A phenylalanine on a helix, with leucines and glutamates close by, marked the binding site on the target, a bacterial HEPN domain-containing protein. All structures and binding outcomes here were computed, and none was measured.

Target sequence: MNPESHRRVAERIERSLAVCRDDDWEMQIEAAMLAGTHWANYALHRHGVSEHGADIVHTSMLVVNTLRKYSIVEPDVLRALGEIEELRPLFVRGDVEGGRAAARHALTLLQQIGERARRAG

Starting nanobody: QWQLVESGGGLVQAGGSLRLSCTASGRISSIGLMGWYRQTAGNEREWVAYIFSFGSTIYADSVKGRFTISRDNAKNTVYLQMNSLKPEDTAVYYCAAQVSDAGSYKPKEKSWSWGQGTPVTVSS

Predicted starting complex, target first:
């Protein structure tokens, strides 16, 4: 997907997040993951380190050499995206308490990813 | 098979401090998110804090600024430093962690595991 398409989808998701309620933490975490992934791909395409046909779906699916390559260019983006991924088994696929605080943290991480990615262009 | 074992609970005066520890042992491939919960009699378990694999932390509002969670990945241990304790902090404290079973056919699959609990009493 070209960088501009990633940016458009990420921004659309972020607008939807602005109207989510505090008790929608499953949706907030999933949306943060999806928008954060689009921002990460945007940044990596703008740096020229990834092809438009080789988008990240989940950081946990990256082979070690690819993860290392991307982390050299955008270490904070990859770390933050990976932290959002850690929340999903508990608060989206599970029923563990603390979902509101987890979602607030995920939204903070998304904001950090977006701020960093926008500077790549 | 694995287990989580808490220690460090006890009786302390209001304003005092305690440090809880929890060690994961057994057939463990990896540990992801780790955390602490607490429970008083007749109530649901209340989340206290989480610590991520990379070391980021999040806290429940009721303990923010007073409690500090940390981890030692080499020892598979999570800590909770509890300062400025209040009578309202009296509870049984439970360690929790995402643990993948080294003996499972699905070695990357993680299960949320609980310790047995360590009681903390804060007297006024």
């Amino acid at each position: 997907m070209n960088p501009e398409s990633h940016r458009r989808v990420a921004e659309r998701i972020e607008r939807s997040l602005a109207v989510c309620r505090d008790d929608d933490w499953e949706m907030q975490i999933e949306a943060a993951m999806l928008a954060g992934t689009h921002w990460a791909n945007y940044a990596l395409h703008r740096h020229g380190v990834s092809e438009h046909g080789a988008d990240i779906v989940h950081t946990s699916m990256l082979v070690v050499n690819t993860l290392r390559k991307y982390s050299i260019v955008e270490p904070d983006v990859l770390r933050a995206l990976g932290e959002i991924e850690e929340l999903r088994p508990l608060f989206v696929r599970g029923d563990v308490e603390g979902g509101r605080a987890a979602a607030r943290h995920a939204l903070t991480l998304l904001q950090q990813i977006g701020e960093r990615a926008r500077r790549a262009g | 098979q694995w287990q989580l074992v808490e220690s460090g609970g006890g009786l302390v005066q209001a304003g005092g401090s305690l440090r809880l520890s929890c060690t994961a042992s057994g057939r463990i491939s990896s540990i992801g998110l780790m955390g602490w919960y607490r429970q008083t009699a007749g109530n649901e378990r209340e989340w206290v804090a989480y610590i991520f694999s990379f070391g980021s932390t999040i806290y429940a509002d009721s303990v923010k600024g007073r409690f500090t969670i940390s981890r030692d990945n080499a020892k598979n241990t999570v800590y909770l430093q509890m300062n400025s304790l209040k009578p309202e902090d009296t509870a049984v404290y439970y360690c929790a962690a995402q643990v993948s079973d080294a003996g499972s056919y699905k070695p990357k699959e993680k299960s949320w595991s609980w310790g047995q609990g360590t009681p903390v009493t804060v007297s006024s």

Numbering is sequential along each chain, with no antibody scheme applied. That phenylalanine, target F91, lay against binder Y50, while other CDR2 residues met the target's E83, E86, L87 and H105. Each design changed the current lead, the best binder so far, which at first was the starting nanobody.

The first design combined L33->W in CDR1, where leucine touched target L90, with I58->Y in CDR2, where isoleucine touched target A102 and H105. After these changes, the binder was predicted to bind far more loosely. No reliable pose emerged. Either larger ring may have crowded the interface, but their effects could not be separated.

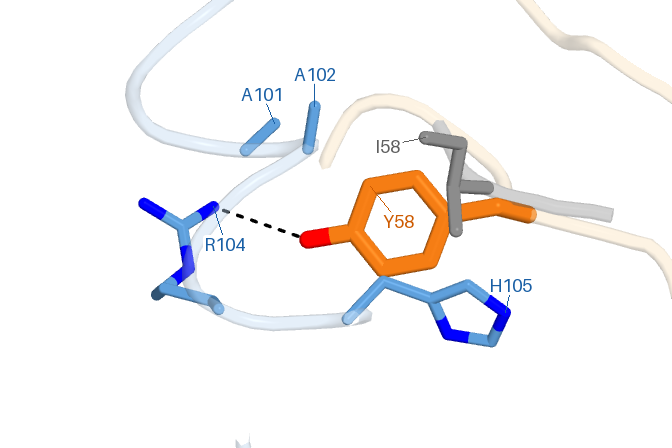
I58->Y near target A101, A102, R104 and H105, with the old side chain gray, the new one orange and target residues blue. These views use one predicted model apiece and draw its polar contacts as dashes; the text goes by what most predictions agree on, which may be fewer bonds.

Y50->L and S53->N changed CDR2, where tyrosine rested on target F91 and serine hydrogen-bonded to target E86. Relative to the current lead, this design was expected to bind about the same. L50 still met F91 and N53 made no lasting contact, suggesting that neither the ring nor the serine's bonds were essential.

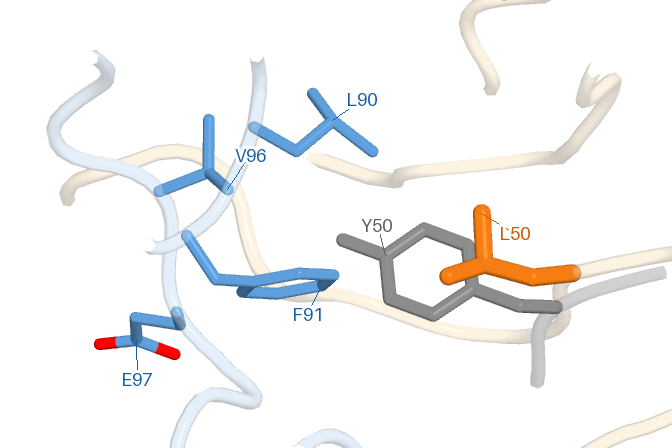
Y50->L with target L90, F91, V96 and E97.

S56->I replaced a CDR2 serine that hydrogen-bonded to target E83. Our model estimated that it greatly diminished binding. The binder could not be placed with confidence, perhaps because a bulkier side chain without a hydroxyl suited the neighboring carboxylate poorly.

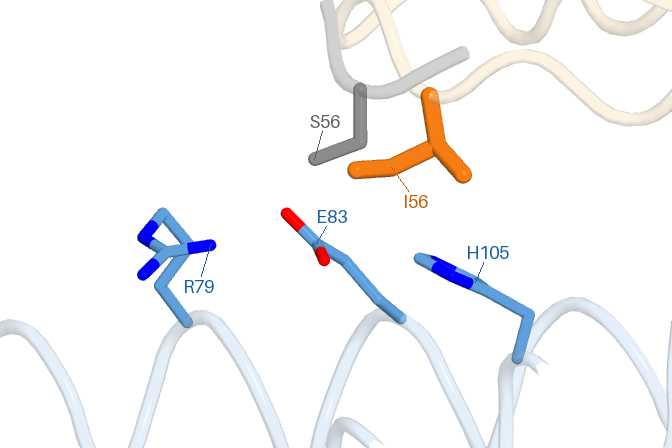
S56->I with target R79, E83 and H105.

F52->W enlarged the CDR2 ring lying against target E83, E86, L87 and H105. This binder was predicted to be comparable to the current lead. Tryptophan kept that packing and hydrogen-bonded to E86 and the backbone of E83, but binder S53 lost its backbone bond to E86, possibly offsetting the gain.

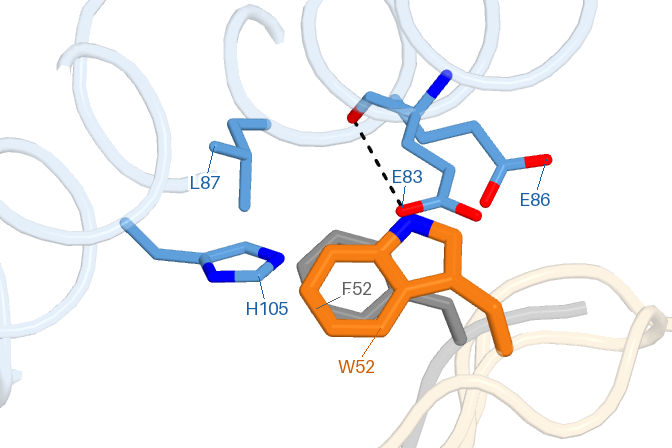
F52->W with target E83, E86, L87 and H105.

S53->Y put a ring in place of the serine bonded to target E86. With it, computed binding came out about equal to that of the current lead. Tyrosine only grazed E86, so the serine's bonds again seemed dispensable.

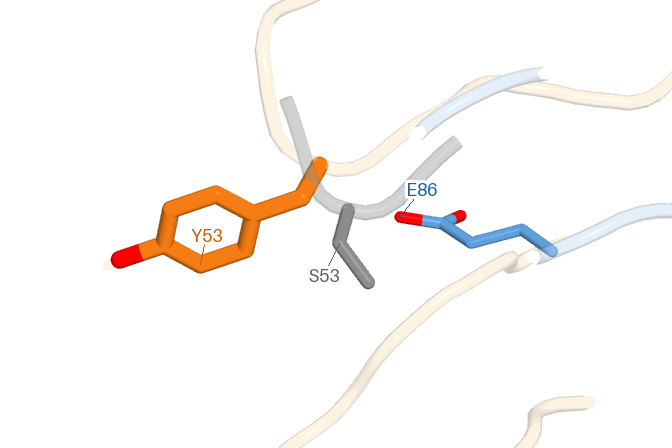
S53->Y with target E86.

Y59->N shortened a CDR2 residue that only brushed target A101. After the change, the binder was predicted to bind as before. Asparagine made no lasting contact, as might be expected at the margin of the interface.

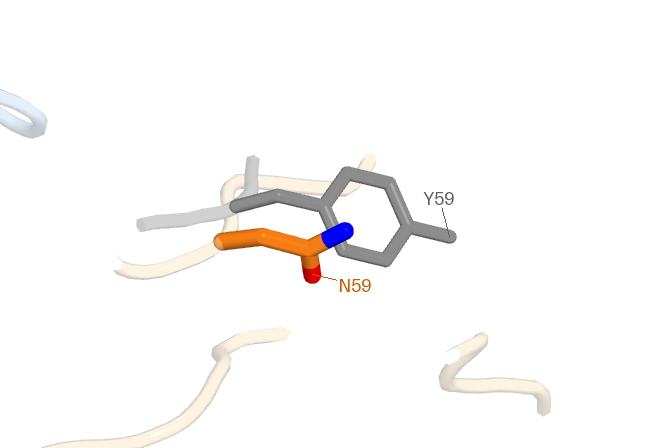
Y59->N, with no target residue close enough to draw.

S53->N was then made alone, replacing the hydroxyl near target E86 with an amide. Relative to the current lead, this design was expected to bind the same. Asparagine hardly reached E86, and the starting nanobody remained in front.

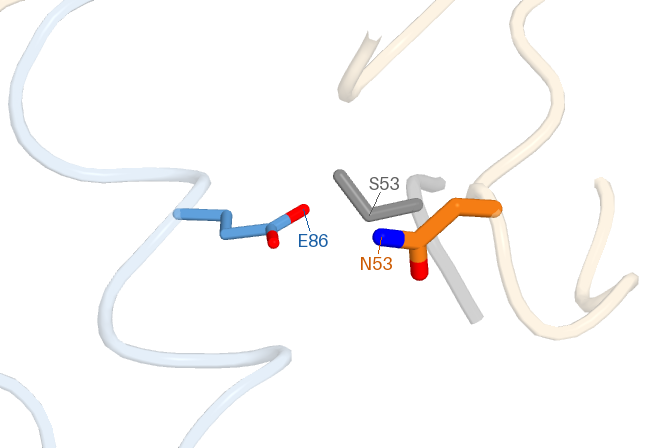
S53->N with target E86.

Q98->L replaced a CDR3 glutamine in faint contact with target E86, P89 and L90. Our model estimated that it boosted binding, and this design became the current lead. Leucine settled against P89, whose nonpolar ring probably suited it better than an amide. The gain came even though binder D61 lost its salt bridge to target R104.

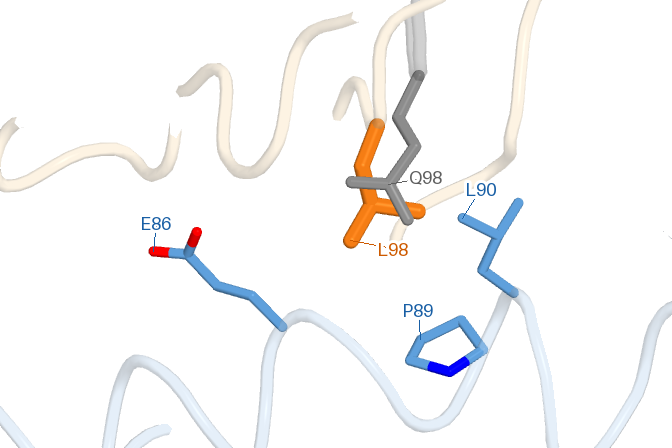
Q98->L with target E86, P89 and L90.

S53->R put a positive charge where serine bonded to target E86. The resulting binder was a predicted match for the current lead and was not kept. Despite their opposite charges, arginine formed no stable contact with the glutamate.

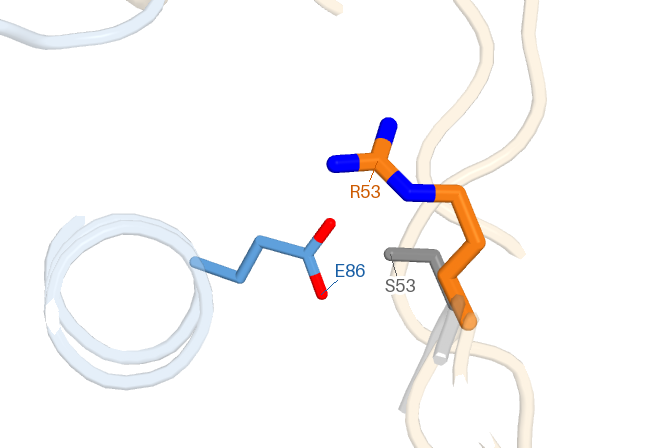
S53->R with target E86.

G32->L replaced a CDR1 glycine that grazed target E86, while S56->T replaced the serine bonded to target E83. With both, modelled binding came out about equal to that of the current lead. The pose shifted, L32 reached target L90, and T56 kept the E83 bond while touching target H105. Unlike isoleucine, threonine retained a hydroxyl, which may explain why it was tolerated.

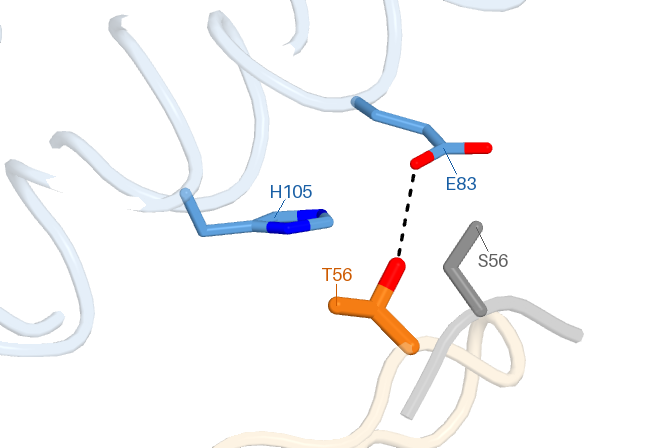
S56->T with target E83 and H105.

F54->S removed a CDR2 ring resting on target R79 and E83, and K110->M replaced a CDR3 lysine with no lasting contact. After these changes, the binder was predicted to bind tighter, and both were carried forward. S54 kept the packing and added a hydrogen bond to E83, M110 stayed clear of the target, and binder K108 reached target M61. A hydroxyl plausibly suited the charged surface better than a ring, though neither change was tested alone.

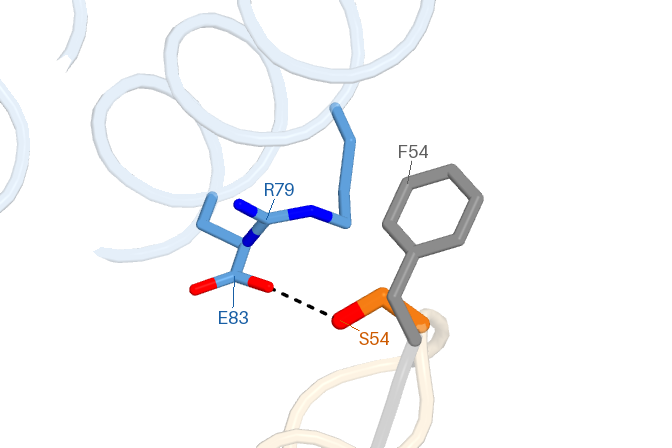
F54->S with target R79 and E83.

S53->R was repeated on this new lead, where serine still bonded to target E86. Relative to the current lead, predicted binding was about the same. Arginine kept the backbone bond and lay against E86 without forming a salt bridge, so its charge apparently added little.

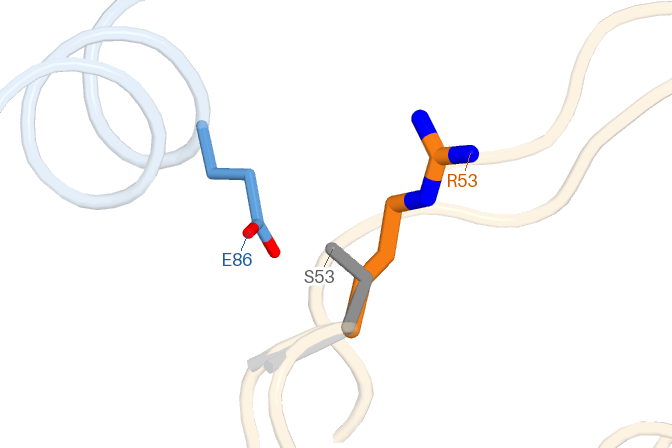
S53->R beside target E86.

F52->L removed the ring touching target E83, E86, L87 and H105, and S56->T again replaced the serine bonded to E83. Our model estimated that the pair sharply diminished binding. T56 kept its bond, but L52 lost L87 and H105, and binder E44 came near the like charge of target E97. In this setting, leucine may have left the ring's space poorly filled.

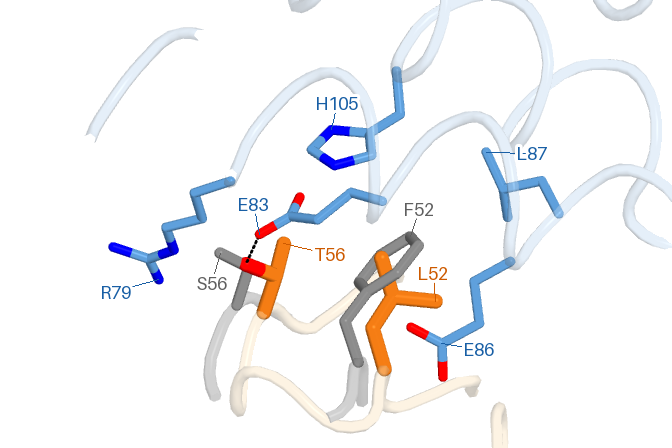
F52->L and S56->T with target R79, E83, E86, L87 and H105.

S56->T alone added a methyl group beside the hydroxyl bonded to target E83. This binder was predicted to be comparable to the current lead, which stayed in place. Threonine preserved the bond, pointing to F52->L, alone or in combination, as the source of the preceding loss.

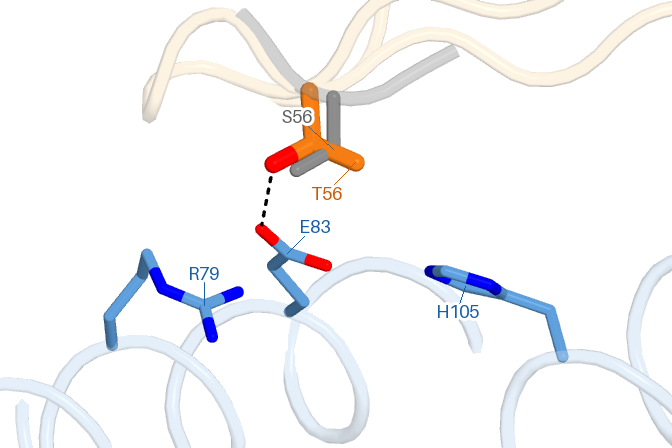
S56->T with target R79, E83 and H105.

F52->T shrank the ring spanning target E83, E86, L87 and H105, while S111->E charged a CDR3 position with no lasting contact. With these, computed binding came out far weaker than for the current lead. T52 touched only E83, and E111 found no partner. Lost packing was the likelier cause, though adding negative charge against an acidic site could have contributed.

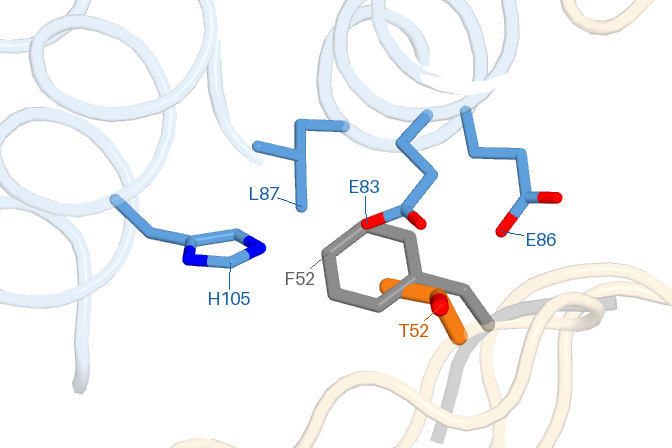
F52->T with target E83, E86, L87 and H105.

S54->K replaced the serine that touched target R79 and bonded to E83, and K108->Y replaced a CDR3 lysine resting on target S60 and M61. After these changes, the binder was expected to bind more loosely. K54 only brushed target E86, and Y108 scarcely reached target R88. Both positions lost their partners, so either could have been responsible.

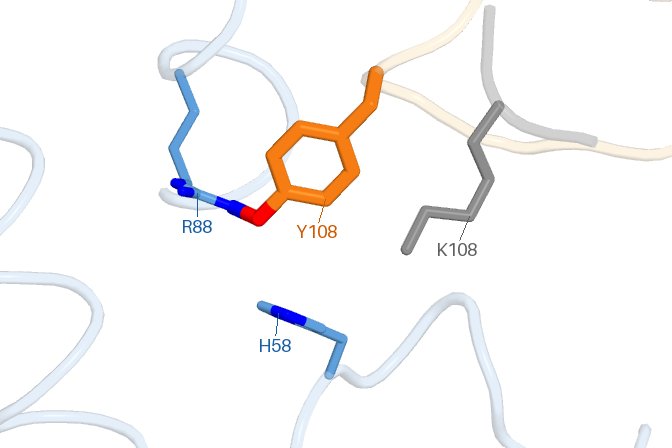
K108->Y with target H58 and R88, the old binder laid onto the new pose.

G32->L, F52->L, S53->R and S111->T were made together. Glycine had grazed target E86, phenylalanine had covered target E83, E86, L87 and H105, binder S53 had bonded to E86, and S111 had made no lasting contact. Relative to the current lead, the combination was predicted to bind better, and it was kept. The pose shifted, bringing L52 against target E86 and L90. R53 kept the backbone bond to E86, while L32 and T111 made little or no contact. Binder Y50 gained packing with target V96 and E97 and a bond to the E97 backbone. The new seating may explain why leucine now worked at position 52. G32->L had appeared in the earlier shifted pose too, but no single change could be credited.

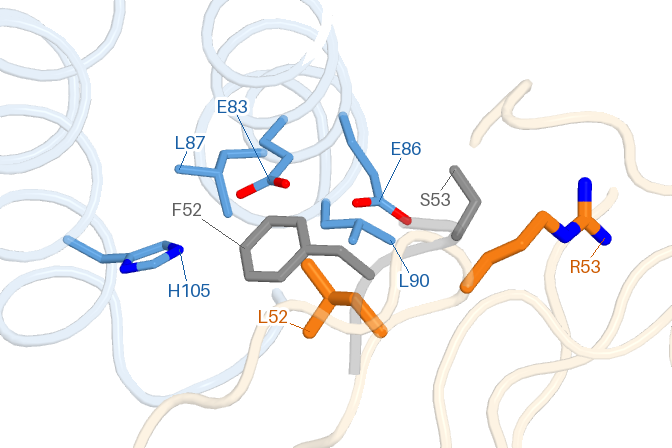
F52->L and S53->R with target E83, E86, L87, L90 and H105.

That design was the best overall, with a confidently modelled interface and predicted binding far better than at the start. It carried G32->L, F52->L, S53->R, F54->S, Q98->L, K110->M and S111->T.

Final sequence: QWQLVESGGGLVQAGGSLRLSCTASGRISSILLMGWYRQTAGNEREWVAYILRSGSTIYADSVKGRFTISRDNAKNTVYLQMNSLKPEDTAVYYCAALVSDAGSYKPKEMTWSWGQGTPVTVSS

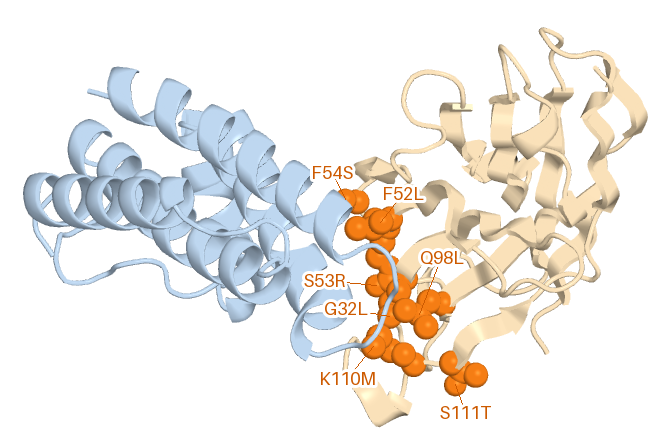
The final complex, with the target pale blue, the binder pale orange and side chains that differ from the start as orange spheres.

The predictions favored an interface carried mainly by CDR2, with nonpolar side chains covering the target's hydrophobic patch. Binder Y50 and I58 met target F91, L52 met L90, and CDR3 residues Y105 and W112 covered target P89, L90 and V96. Leucine at binder position 98, which met P89 when introduced, was the only change predicted to help by itself. From the framework, W47 lay across target E97, G98 and A101, and D61 paired with target R104.

Beside target E83 and E86, the predictions favored small hydroxyl side chains, namely serine at binder position 54 and serine or threonine at 56, whereas position 53 accepted every replacement tried. Position 52 called for hydrophobic bulk, either an aromatic ring or leucine within the combination that shifted the pose. The changes to avoid were isoleucine at 56, shrinking 52 without compensating contacts and, on the evidence of paired changes only, large rings at 33 and 58 or lysine at 54 with tyrosine at 108.